# Designing a nanobody against a Gordonia DUF3168 protein

The target was a DUF3168 domain-containing protein from Gordonia.

Target sequence: MANFVWTFPDAEDLVCSYLNPLCPNNVRPEMDNSAGLPFVLIRCIAAGNDGVTDYASVQVDFFHNNRSSANDLAQQGHSLMVDIKSAPISVNGQLVSIDRFQVIQRPIWMPYDDENLKRFVGRYQLDTRICVL

Starting nanobody, numbered sequentially rather than by an antibody scheme: QVQLQESGGGLVQAGGSLRLSCAASGNTFTIYTMGWYRQAPGKEREFVASIYRGGITLYADSVKGRFTISRDNAKNTVYLQMNSLKPEDTAVYYCAVYLLELTDYRYNDYYWGQGTQVTVSS

Folding the sequences together gives this model.
Amino acid sequence: MANFVWTFPDAEDLVCSYLNPLCPNNVRPEMDNSAGLPFVLIRCIAAGNDGVTDYASVQVDFFHNNRSSANDLAQQGHSLMVDIKSAPISVNGQLVSIDRFQVIQRPIWMPYDDENLKRFVGRYQLDTRICVL
Amino acid sequence: QVQLQESGGGLVQAGGSLRLSCAASGNTFTIYTMGWYRQAPGKEREFVASIYRGGITLYADSVKGRFTISRDNAKNTVYLQMNSLKPEDTAVYYCAVYLLELTDYRYNDYYWGQGTQVTVSS
């Protein structure tokens, strides 16, 4: 055990997997205008670690074709995010522990360059580590 | 792996009710959502309802107000209460679960039950 190398899960992959059932195959770390709506964009906007715990700030953009539907999507996504610590997540057969979760910004309306895409944006802090069994 | 056991299907007159159940067993630790899809003859499988571990529910527009999904996390069992049934609801209903497992080659997995027939007569 002294020679184990710990790897931290990618925060974007974690959140993409966690939110995927909200709009299957349309929760992604890269914008894809051809993928259709609803669409959720996940971006890690700050990252660091202390050798034991990975620290990540994650932005979540909720897209729909009208503001009301985008807001409804964002409210559903936010409700899921605030429950993320209770989710039993496995990465390559290893359990992931989300030690700390914080809402940096509740989803708020933020216009997007494409006026046909209505967007709400939330921001979250995740502190994770891999559990050994 | 996960095994799904569906029950509660059958024949019912229009306007009647049925309750479907689906119990998950095996490696259920990473089950995140449970839900129901249906497939009528000659049609594609379509979403009916799903419920997240925390209790958030989603419904297809065609069943809103008539169907209610619920789950018992302690039993890993999902229920679909179907009221005011119509002939258009006739289909094989499939239980589905979504697991939060990531691998280098697979992102996420849905597991499917074998299906239970629901027939609504006029």

Binding was never measured, and every structure and outcome here is a computed prediction.

## 1. Arginine in place of Leu100

The predicted effect on affinity of arginine in place of Leu100, in the binder's CDR3 loop, was detrimental. Leucine had rested against target Tyr18 and Ile89, its backbone hydrogen-bonded to that of Ser90. With arginine, no reliable binding pose emerged, perhaps because a long, charged side chain suited those hydrophobic neighbors poorly. The starting nanobody remained the reference, meaning the best design so far.

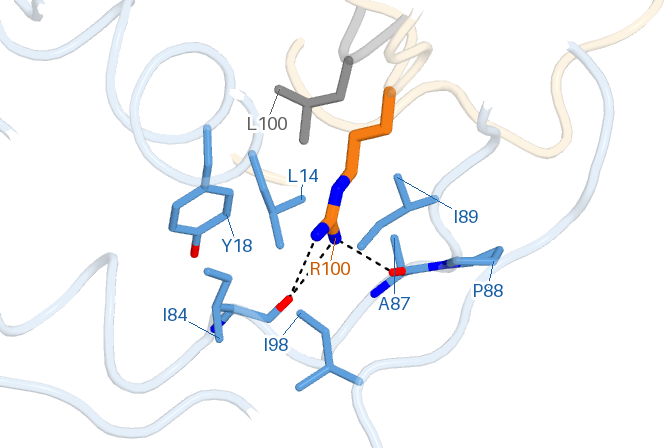
Arginine (orange) in place of Leu100 (gray), with target residues including Tyr18, Pro88 and Ile89 in blue. Here and below, any dashes link polar atoms that lie close in one sampled model; the text counts only contacts that most of the models share.

## 2. Methionine in place of Tyr98

With methionine in place of Tyr98 in CDR3, predicted target engagement fell below the reference. Tyrosine had hydrogen-bonded to the backbone of target Ser17 and leaned on Asn20 and Pro21. Methionine has neither the hydroxyl nor the flat ring, which may be why the complex could not be modelled confidently.

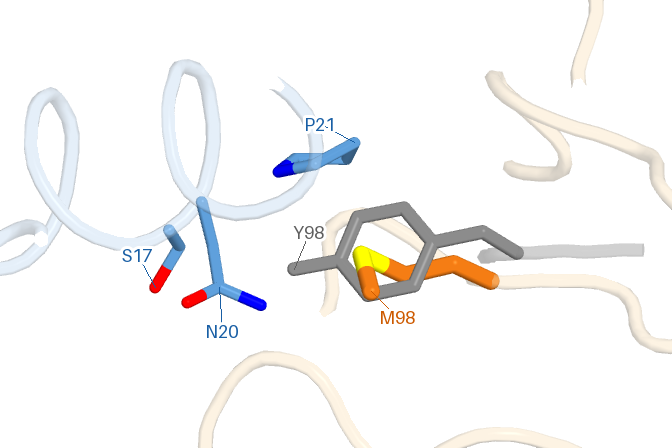
Methionine in place of Tyr98, beside target Ser17, Asn20 and Pro21.

## 3. Proline in place of Glu101

Predicted affinity was reduced with proline in place of Glu101, and the pose became uncertain. This CDR3 glutamate had only grazed target Ser90, but the binder residues on either side formed backbone hydrogen bonds with the target. Proline restricts backbone geometry and may have disturbed that pairing.

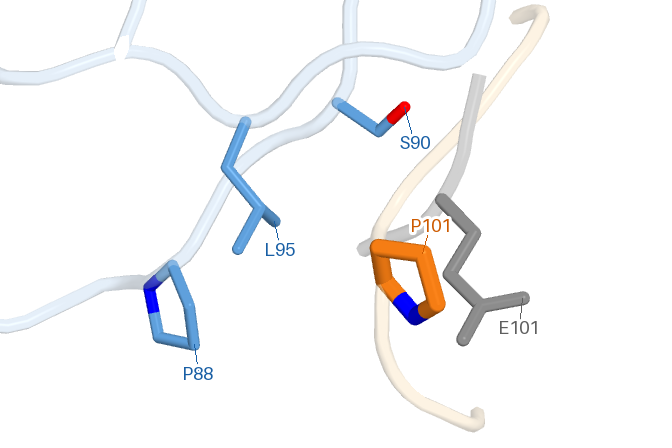
Proline in place of Glu101, near target Pro88, Ser90 and Leu95.

## 4. Proline in place of Tyr98

If proline were put in place of Tyr98, binding would be expected to suffer. No convincing complex formed. Like methionine, proline could not reproduce this CDR3 tyrosine's reach to target Ser17, Asn20 and Pro21, and it may also have strained the base of the loop.

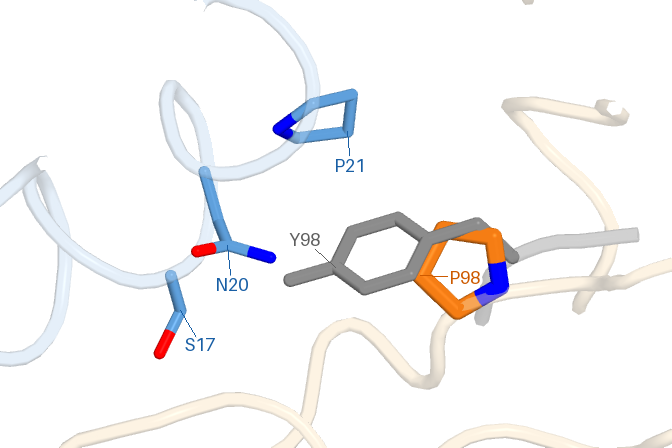
Proline in place of Tyr98, with target Ser17, Asn20 and Pro21.

## 5. Lysine in place of Tyr52

Engineered into the reference, lysine in place of Tyr52 loosened predicted binding. The CDR2 tyrosine had lain against target Pro21 and Leu80 and hydrogen-bonded to the backbone of Leu22. Lysine left the nanobody without a dependable placement, plausibly because a charge is costly to bury on such a nonpolar patch.

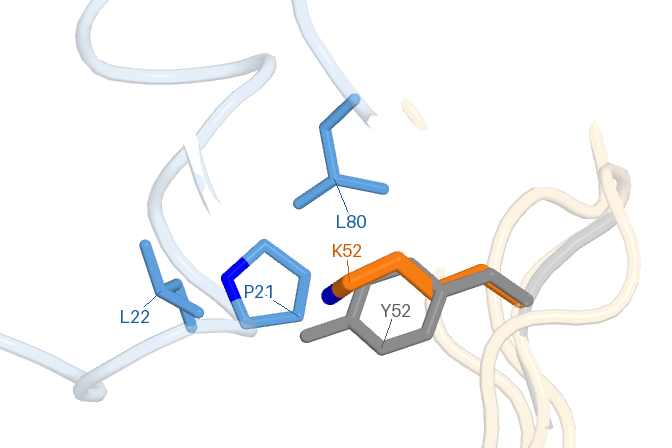
Lysine in place of Tyr52, laid onto the earlier design's pose beside target Pro21, Leu22 and Leu80.

## 6. Tyrosine in place of Gly54

Tyrosine in place of Gly54, in CDR2, had a detrimental effect on computed affinity. Glycine had made only glancing contact with target Asp83, and the new design had no trustworthy pose. So slight a contact does not explain the loss, though the loop may have needed glycine's small size or flexibility.

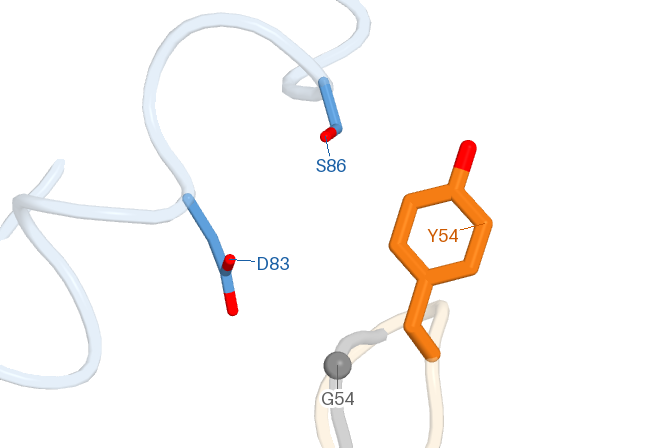
Tyrosine in place of Gly54, near target Asp83 and Ser86.

## 7. Histidine in place of Leu100

Histidine in place of Leu100 reduced modelled engagement relative to the reference. Where leucine had fitted CDR3 against target Tyr18 and Ile89, histidine gave no clear binding arrangement. Its rigid, polar ring may have been an awkward shape for that space.

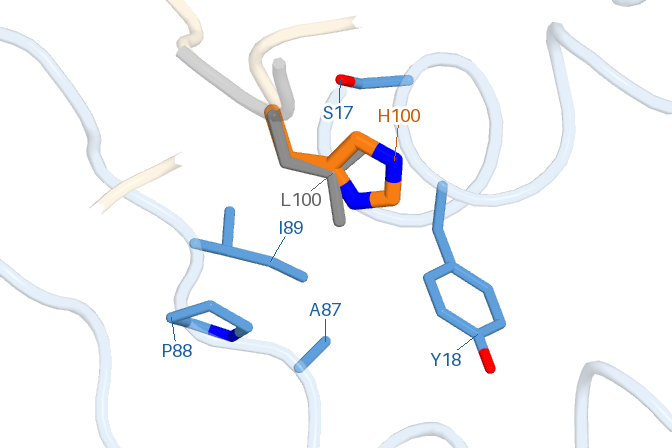
Histidine in place of Leu100, beside target Tyr18, Pro88 and Ile89.

## 8. Aspartate in place of Tyr110

Expected affinity dropped with aspartate in place of Tyr110, and the pose was unresolved. The CDR3 tyrosine had merely brushed target Pro21 and Pro24, so lost contacts explain little. Its ring might have supported the loop, or a charge might have been unwelcome near those prolines.

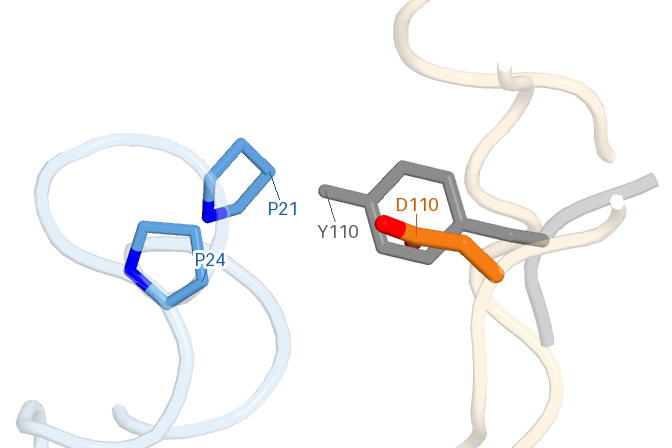
Aspartate in place of Tyr110, near target Pro21 and Pro24.

## 9. Phenylalanine in place of Leu102

With phenylalanine in place of Leu102 in CDR3, binding would be expected to improve. Leucine had touched target Asp13, Ser17 and Val91. Phenylalanine gave up Asp13 but added Pro9, Leu14 and Ile89, while keeping the backbone hydrogen bonds to Ser90 and Asn92. The larger ring seemed to fill a hydrophobic space between the target's helix and loop more completely.

Elsewhere, binder Tyr32 gained a hydrogen bond to the backbone of target Tyr18, and binder Phe29 lost contact with target Pro88. This design became the reference.

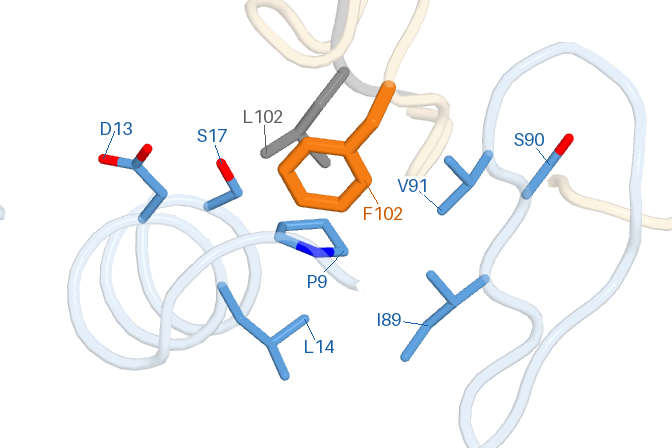
Phenylalanine in place of Leu102, among target Pro9, Leu14, Ser17, Ile89 and Val91.

## 10. Glutamine in place of Phe102

Built into the new reference, glutamine in place of Phe102 weakened predicted binding. It hydrogen-bonded to the backbone of target Asp10 and touched Asp13 and Leu14, but lost the ring's contacts with Pro9, Ser17, Ile89 and Val91. Backbone bonding from CDR3 to target Asn92 disappeared too.

Binder Tyr105 picked up target Cys16 and Pro29, while binder Asp104 came close to the like charge of target Asp13. The new contacts apparently could not offset that repulsion and the lost hydrophobic fit, and Phe102 stayed.

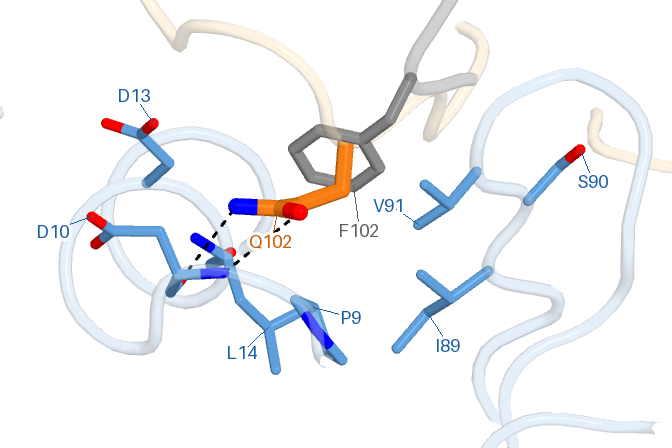
Glutamine in place of Phe102, with target Asp10, Asp13, Leu14 and Val91.

## 11. Phenylalanine in place of Tyr52

The predicted effect of phenylalanine in place of Tyr52 was strongly beneficial. The CDR2 ring still sat against target Pro21 and Leu80, although the hydrogen bond to the backbone of Leu22 was gone. Binder Tyr32 gained contact with target Pro88, and binder Asp104 lost its backbone hydrogen bond to target Asn92.

The contacts alone do not account for so large a gain. Possibly, stripping water from the hydroxyl had cost more than its hydrogen bond repaid, which would also fit lysine's poor showing here. This design, carrying Phe52 and Phe102, became the reference.

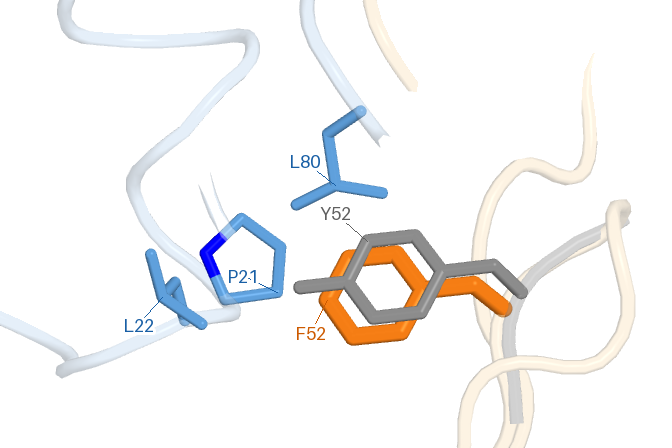
Phenylalanine in place of Tyr52, beside target Pro21, Leu22 and Leu80.

## 12. Asparagine in place of Leu100

Asparagine in place of Leu100 left predicted engagement comparable to the reference. It kept the contact with target Ile89 and the backbone pairing with Ser90, let go of Ser17 and Tyr18, and hydrogen-bonded to the backbone of Pro88. In CDR1, Phe29 and Thr30 took over from Tyr32 against target Pro88, while in CDR3, Phe102 lost target Pro9.

Since a polar residue was tolerated, size and shape may explain the arginine and histidine results better than polarity, although those were tried on the starting nanobody. Leucine was retained.

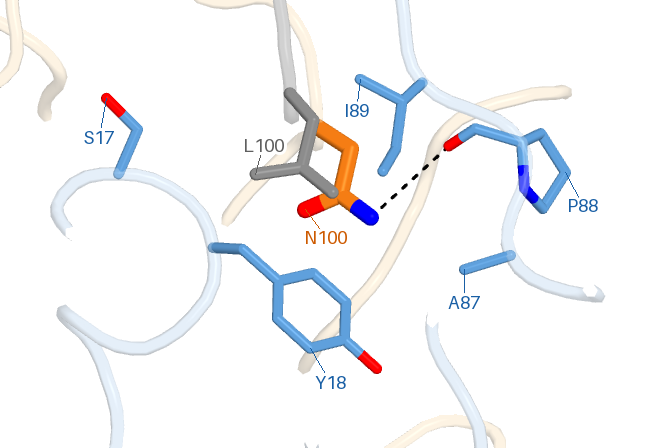
Asparagine in place of Leu100, near target Tyr18, Pro88 and Ile89.

## 13. Tyrosine in place of Phe102

Computed affinity was lower with tyrosine in place of Phe102. The new CDR3 residue hydrogen-bonded to the backbones of target Asp10 and Leu14 and touched Asp13, but lost Ser17, Ile89 and the backbone pairing with Asn92. Binder Tyr32 also slipped off target Pro88. Accommodating the hydroxyl seemingly pulled the ring out of its better position, and the reference stood.

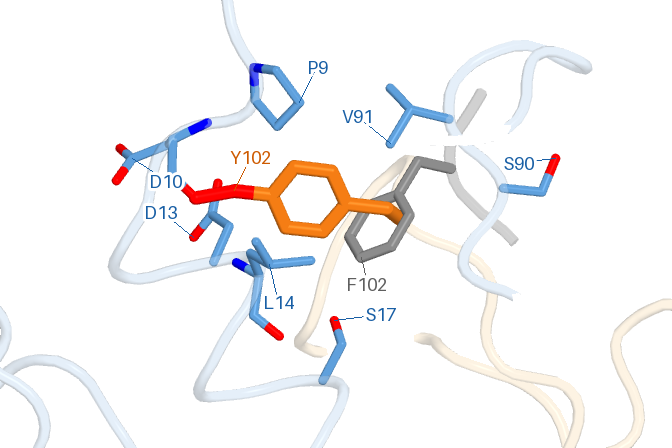
Tyrosine in place of Phe102, among target Pro9, Asp10, Asp13, Leu14 and Val91.

## 14. Methionine in place of Tyr32

If methionine stood in place of Tyr32 in CDR1, binding would be expected to weaken. Tyrosine had touched target Tyr18, Pro21 and Pro88 and hydrogen-bonded to the backbone of Tyr18. Methionine only rested on Tyr18, although binder Phe29 regained target Pro88. A flexible chain may have covered this surface less well than a ring.

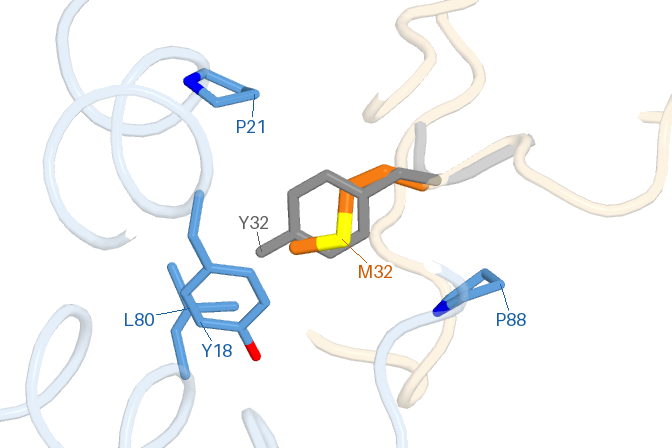
Methionine in place of Tyr32, with target Tyr18, Pro21, Leu80 and Pro88.

## 15. Phenylalanine in place of Tyr110

Introduced into the reference, phenylalanine in place of Tyr110 preserved predicted binding. It settled against target Pro24, which tyrosine had only skimmed, and binder Thr30 reached target Pro88. Together with the aspartate result, this suggested that the ring mattered more than the hydroxyl at this CDR3 position. The substitution was not carried forward.

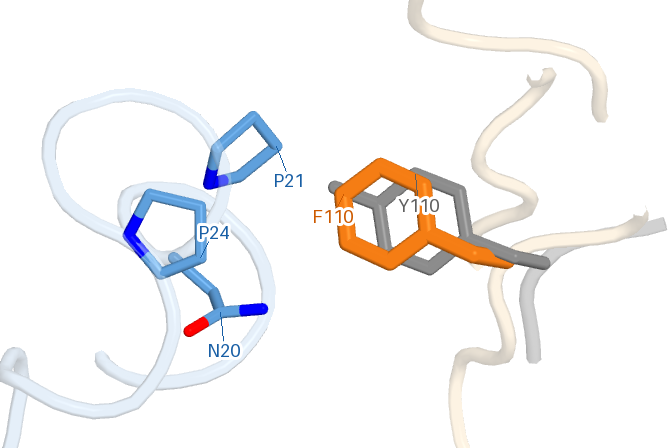
Phenylalanine in place of Tyr110, near target Asn20, Pro21 and Pro24.

## 16. Phenylalanine in place of Tyr32

Essentially no effect on affinity was predicted for phenylalanine in place of Tyr32. Like methionine, it touched only target Tyr18, losing the hydrogen bond and the contacts with Pro21 and Pro88. The contacts therefore do not explain why it fared better, but an aromatic ring may have been what this CDR1 position needed. The reference kept tyrosine.

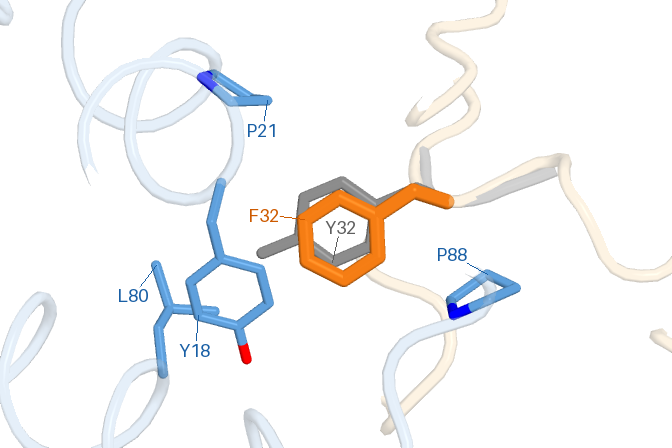
Phenylalanine in place of Tyr32, with target Tyr18, Pro21, Leu80 and Pro88.

## The best design

Design 11 was the best overall, with phenylalanine in place of both Tyr52 and Leu102. It was predicted to bind far better than the starting nanobody, and its interface was modelled with confidence.

Final sequence: QVQLQESGGGLVQAGGSLRLSCAASGNTFTIYTMGWYRQAPGKEREFVASIFRGGITLYADSVKGRFTISRDNAKNTVYLQMNSLKPEDTAVYYCAVYLLEFTDYRYNDYYWGQGTQVTVSS

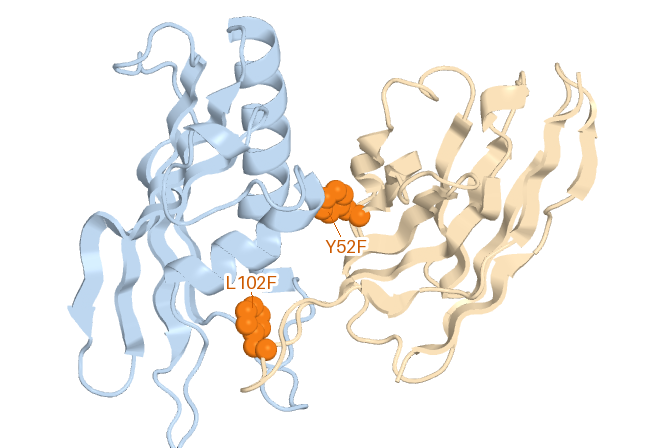
The final complex, with the target in pale blue, the binder in pale orange and its substituted Phe52 and Phe102 side chains as orange spheres.

## What this target wants from a binder

The predictions favored plain aromatic rings at two hydrophobic sites: binder Phe52 against target Pro21 and Leu80, and binder Phe102 among target Pro9, Leu14, Ile89 and Val91. Tyrosine did worse at both despite its side-chain hydrogen bonding, and lysine at 52 and glutamine at 102 were also setbacks.

Around those anchors, they favored CDR3 backbone pairing with target Ser90 and Asn92, and keeping binder Tyr98 against target Ser17 and Pro21. Binder position 100 accepted a compact leucine or asparagine, while positions 32 and 110 did best with an aromatic ring, with or without a hydroxyl.

They argued against giving the binder proline at 98 or 101, methionine at 32 or 98, arginine or histidine at 100, aspartate at 110, or tyrosine at 54. On this surface, a well-fitted nonpolar ring appeared to be worth more than an added hydrogen bond.